# Fitting a nanobody to an acidic site on a winged helix protein

This site on a winged helix DNA-binding domain-containing protein from Lachnospiraceae mixes carboxylates with exposed backbone and a small hydrophobic patch. A binder has to cover the nonpolar surface without stranding charged groups away from water.

Target sequence: MEIHSIPEAFQTKLRLAILSSLLTGKKSFRELKEITSSTDGNLGAQIKKLDELGYVEIEKAFVNNKPQTTCDITAFGREQFKEYVEMLEKLLKPKN

Starting nanobody: EVQLVESGGGLVQAGGSLRLSCVASGIIVSGRTMAWYRQPPGNERDWVATINRRGTLYADSVKGRFTVSRDNAKNTLYLQMNSLEPEDTATYYCWDDRLKIWGQGTLVTVSS

Computed backbone of the complex, before any changes:
Amino acid sequence: MEIHSIPEAFQTKLRLAILSSLLTGKKSFRELKEITSSTDGNLGAQIKKLDELGYVEIEKAFVNNKPQTTCDITAFGREQFKEYVEMLEKLLKPKN
Amino acid sequence: EVQLVESGGGLVQAGGSLRLSCVASGIIVSGRTMAWYRQPPGNERDWVATINRRGTLYADSVKGRFTVSRDNAKNTLYLQMNSLEPEDTATYYCWDDRLKIWGQGTLVTVSS
Repeated sequence: MEIHSIPEAFQTKLRLAILSSLLTGKKSFRELKEITSSTDGNLGAQIKKLDELGYVEIEKAFVNNKPQTTCDITAFGREQFKEYVEMLEKLLKPKN
Repeated sequence: EVQLVESGGGLVQAGGSLRLSCVASGIIVSGRTMAWYRQPPGNERDWVATINRRGTLYADSVKGRFTVSRDNAKNTLYLQMNSLEPEDTATYYCWDDRLKIWGQGTLVTVSS
């Protein structure tokens, strides 16, 4: 992964915040909204885009007879995030 | 109870091919986001490929050589591995993204 060819999924603050928050486990839409301080519409659009790109998966379920949407990072999303971090580390620690 | 059972590993010469299978029970593989990982001897597990409802995604090291597919009638995920290299030697694991479960793994050894 190179700095001039960063995947679309990492190109905005909100998408980075969503992906980084999911590294520690799946989260509900409400939890993600609190973490990212975003609006429902913007957060929903970004999660939908990340799902379309294969970075996250959306699960709809019932908790205490209420519908709840949860979001989780996929194996592909986690690997791409790892490559992004490794690219940044190379920039901080130039070779000899 | 959900189980993933990999098979089809073995010894193969460089340049050869193998097809790995992952038979699922307790879930239906159709439309699920599932992945293949591999663990080279003495190393961490590395992501190889993902299949979801939209298509397939591959690690750069295997693009053009490996293909993920599934047979919904047999509830089975496949990894077709072509043009195998010694660096492909690893234990290969099937993974379900939703349930966060692994299979037992199947060993692939590629000799030069």

Structures and binding outcomes here are all predictions from modelling, not measurements. Numbering runs sequentially along each chain, without an antibody scheme. Every change is in the binder, and each variant is compared with the baseline, the best design so far.

## T33R/D97N

Binder T33 in CDR1 hydrogen-bonds to target E57. D97 in CDR3 sits near that same acid, touching target T74 and bonding to the A75 backbone. There is reason to expect much weaker binding from T33R/D97N. No reliable pose emerges, so the contacts cannot say why.

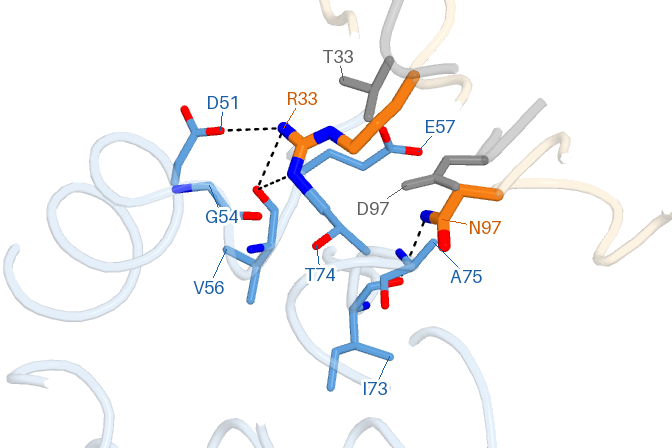
T33R/D97N near target E57, T74 and A75, with old side chains gray, new ones orange and target residues blue. In every panel, a dashed line is a polar contact in that particular model; the description keeps to bonds found in a majority of the models.

## L57T/K100R

Binder L57 in CDR2 rests against target F76, and K100 in CDR3 forms a salt bridge with target D72. With L57T/K100R, the predicted interaction loses considerable strength. The placement is uncertain, and neither change can be blamed alone.

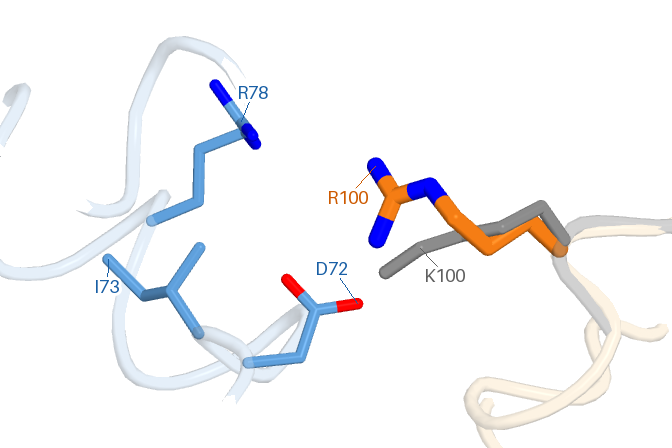
K100R, overlaid on the baseline pose, near target D72, I73 and R78.

## L57N

L57N alone replaces the leucine against target F76. Predicted binding worsens, again without a dependable pose. A polar amide is probably a poor cover for an aromatic ring.

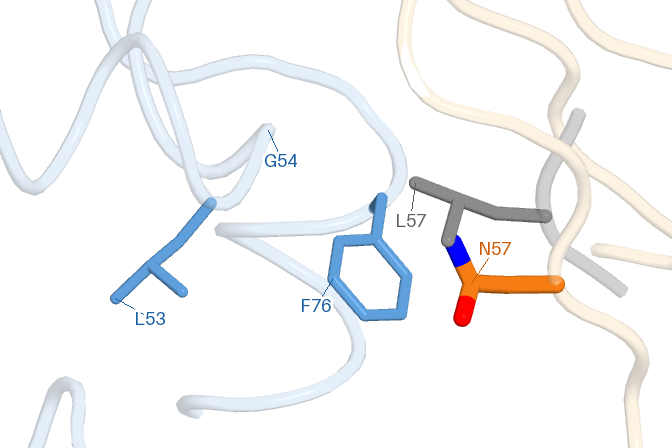
L57N near target L53, G54 and F76.

## T50S/N52H/L57F

Within CDR2, T50 grazes target A75 and F76, N52 grazes target G54, and L57 meets target F76. T50S/N52H/L57F is expected to bind much more strongly and becomes the baseline.

S50 remains peripheral. H52 lies against target D51 and G54 and hydrogen-bonds to the V56 backbone, while F57 spans target L53, G54 and F76. Binder T33 now touches target T74. Fuller coverage plausibly helps, although the changes share the credit.

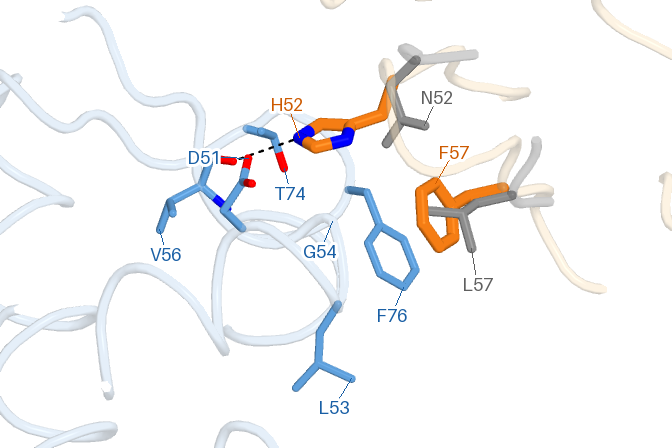
L57F and N52H near target D51, G54, V56 and F76.

## T33R/F57Y/D97Y

Binder T33 and D97 both touch target T74, D97 bonds to the target A75 backbone, and F57 covers the F76 patch. T33R/F57Y/D97Y loses much of the baseline's modelled strength and has no trustworthy pose. Three larger side chains may crowd the interface.

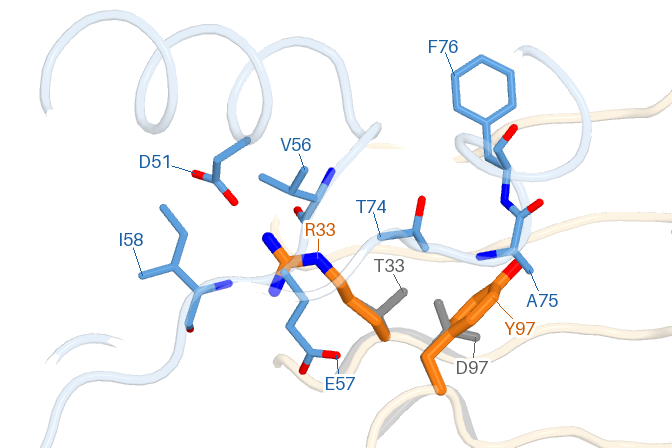
D97Y and T33R, overlaid on the baseline pose, near target E57, T74 and A75.

## A35S

A35S adds a hydroxyl to a CDR1 residue that only brushes target A75. Predicted binding holds steady, and the baseline keeps alanine. Serine makes the same marginal contact. Binder D97 no longer sits close to target E57, with no evident benefit.

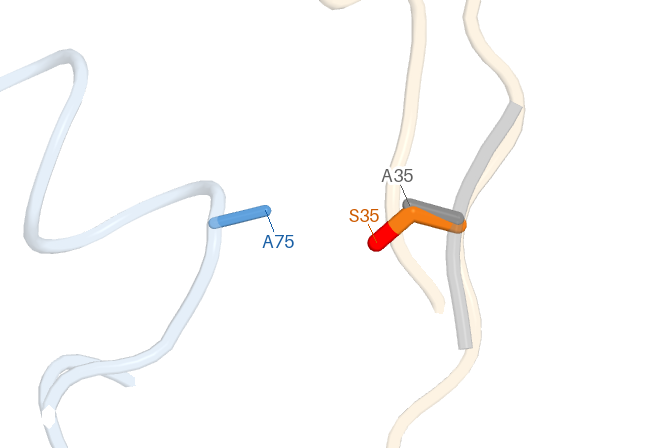
A35S beside target A75.

## R54Y

Binder R54 in CDR2 forms a salt bridge with target D51 and leans on E52. R54Y is expected to strengthen binding and is carried forward. Tyrosine lies against both acids, and binder H52 gains a hydrogen bond to target D51. The lost charge may be affordable because binder R53 still pairs with that aspartate.

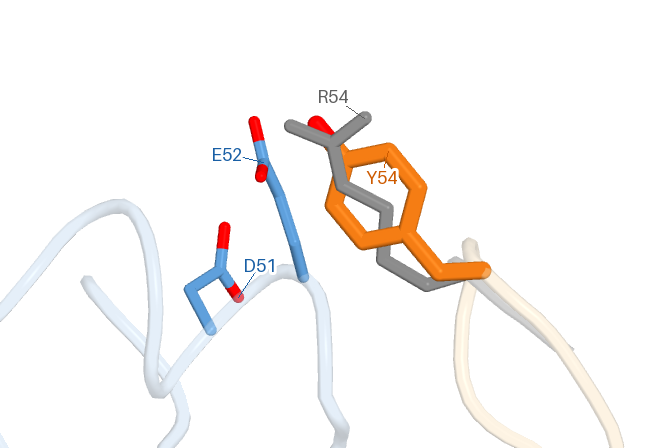
R54Y beside target D51 and E52.

## F57I

Binder F57 reaches target L53, G54 and F76. With F57I, the modelled interaction loses a great deal of strength. Isoleucine retains only F76, and binder H52 loses its contacts with target D51 and the V56 backbone. Hydrophobicity alone appears insufficient here.

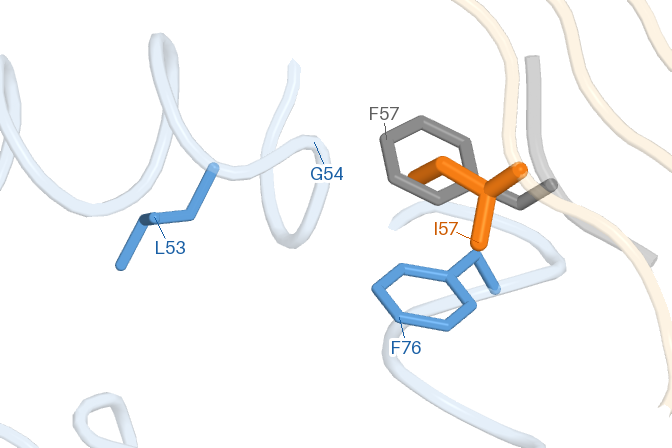
F57I near target L53, G54 and F76.

## K100E

K100E reverses the charge that pairs with target D72. Predicted binding worsens. E100 now puts an acid beside an acid, and the repulsion probably outweighs any relief from a lost like-charge approach between binder D60 and target E83.

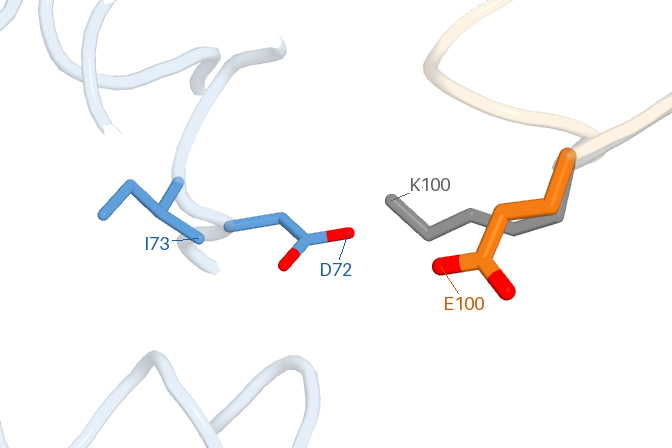
K100E near target D72 and I73.

## Y54G/F57V

Binder Y54 covers target D51 and E52, and F57 covers the F76 patch. Y54G/F57V is expected to bind far more weakly. Glycine scarcely reaches target E52, valine meets only F76, and binder H52 loses its hydrogen bonds. Shrinking both residues likely leaves too little surface in contact.

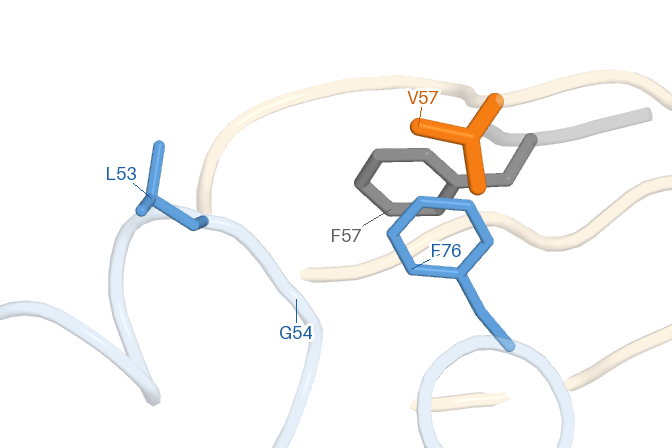
F57V near target L53, G54 and F76.

## T33H/R98I

Binder T33 touches target T74, while R98 in CDR3 forms a salt bridge with target E57 and rests on E59. With T33H/R98I, predicted strength falls sharply. Both new residues contact target E57, H33 through a hydrogen bond, but the salt bridge goes, as does the bond from binder H52 to the target V56 backbone. Removing a cation from this acidic strand is a plausible cause, though not an isolated one.

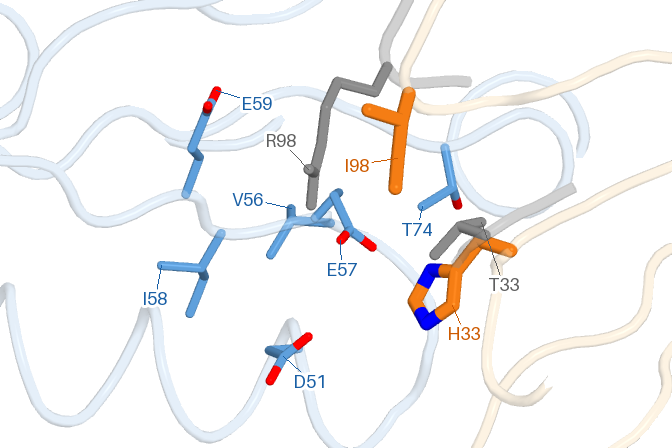
T33H/R98I near target E57, E59 and T74.

## F57L

F57L restores the starting leucine where phenylalanine spans target L53, G54 and F76. Predicted binding is about unchanged, and F57 stays. Leucine keeps only F76 and costs binder H52 the same contacts as isoleucine did, so those losses cannot explain the difference between them. Branching next to the backbone, common to isoleucine, valine and threonine, may fit badly here.

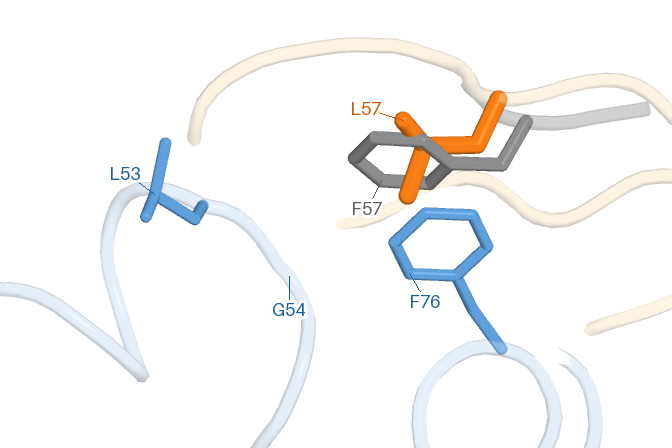
F57L near target L53, G54 and F76.

## R53I/F57L

R53I/F57L alters the CDR2 arginine paired with target D51 and the ring over target F76. Much weaker binding is expected. I53 makes no lasting contact, and L57 and H52 behave as in the previous variant. Because F57L alone is tolerated, the lost salt bridge is the likely cause.

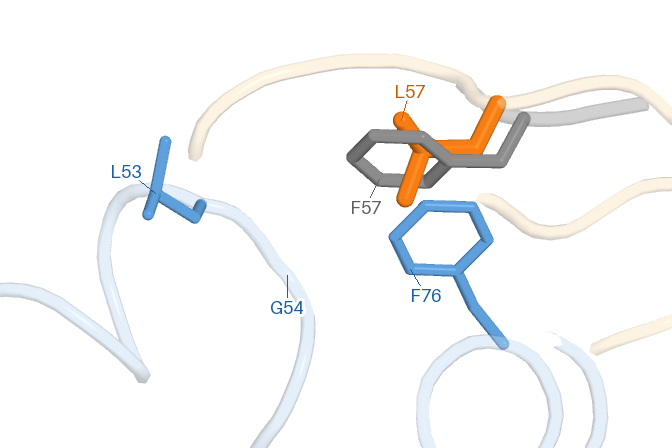
The F57L change of this pair, near target L53, G54 and F76.

## H52I/F57R/D97E

Binder H52 bonds to target D51 and the V56 backbone, F57 covers target F76, and D97 bonds to the target A75 backbone. H52I/F57R/D97E falls far below the baseline in predicted strength.

I52 touches only target G54. R57 meets target F76 and bonds to the L53 backbone, while E97 preserves the aspartate's contacts. Binder T33 loses target T74, and Y54 loses D51. Lost histidine bonds and a charge on the hydrophobic patch could both contribute.

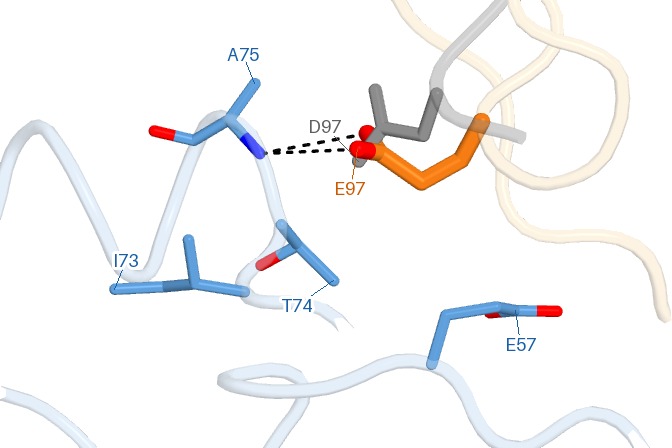
D97E near target E57, T74 and A75.

## R53K/G55K

Binder R53 pairs with target D51, while G55 in CDR2 has no stable contact. With R53K/G55K, predicted binding improves, giving a new baseline.

K53 keeps the salt bridge, K55 bonds to the target E52 backbone, and R98 settles against target E57. Binder H52 and Y54 pack less against target D51, and H52 releases the V56 backbone. Extra positive charge near the acidic helix may more than compensate.

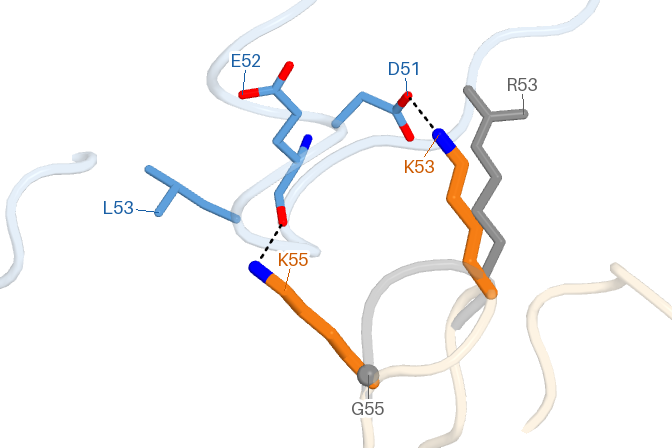
R53K/G55K near target D51, E52 and L53.

## T33H/D97N

Binder T33 and D97 touch target T74, and D97 bonds to the A75 backbone. T33H/D97N is expected to strengthen binding and is kept.

H33 retains target T74 and makes a backbone hydrogen bond with E57. N97 bonds to target E57 and the I73 and A75 backbones. Binder H52 gains packing against target E57 as R98 gives it up, keeping its salt bridge. Unlike aspartate, an amide can donate hydrogen bonds, which probably suits this acidic spot. Each change appeared earlier in a weaker variant, so its partner there, or the surrounding sequence, likely mattered.

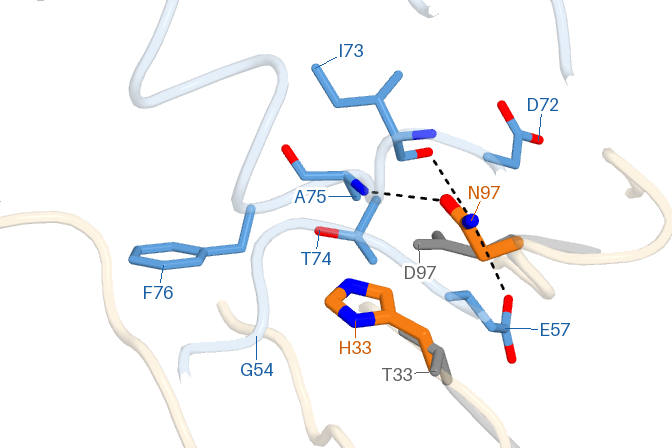
D97N and T33H near target E57, I73, T74 and A75.

## What the target asks of a binder

The best design is this last variant, with a confidently modelled interface and far stronger predicted binding than the start.

Final nanobody: EVQLVESGGGLVQAGGSLRLSCVASGIIVSGRHMAWYRQPPGNERDWVASIHKYKTFYADSVKGRFTVSRDNAKNTLYLQMNSLEPEDTATYYCWDNRLKIWGQGTLVTVSS

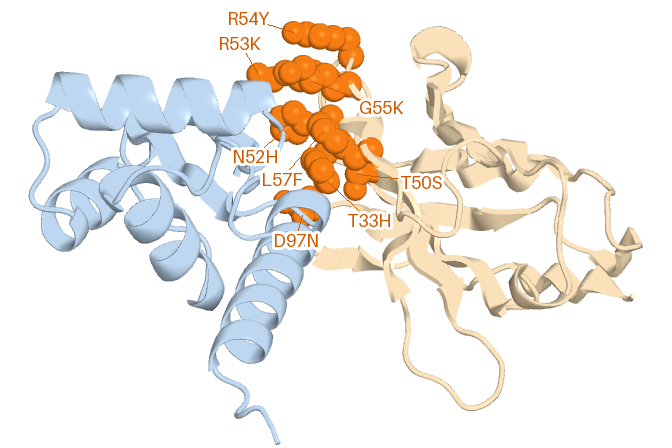
The final complex, with the target pale blue, the binder pale orange and changed side chains as orange spheres.

The predictions favor cations at binder 53, 98 and 100, facing target D51, E57 and D72. Around them, they favor hydrogen-bonding side chains: H52 toward target D51, K55 toward the E52 backbone, and N97, supported by H33, toward E57 and the nearby backbone. These were introduced in groups, so their individual worth is uncertain. Tyrosine is preferred to arginine at 54, although it has no steady contact in the final model.

Target F76 is best served by phenylalanine or leucine at binder 57, alongside the unchanged framework residues Y37 on target A75 and W47 on A75, F76 and E79. The predictions argue against polar or β-branched residues at 57, an acid at 100, and hydrophobic replacements at 53 or 98. Arginine at 33 also warrants caution, though it was never tested alone.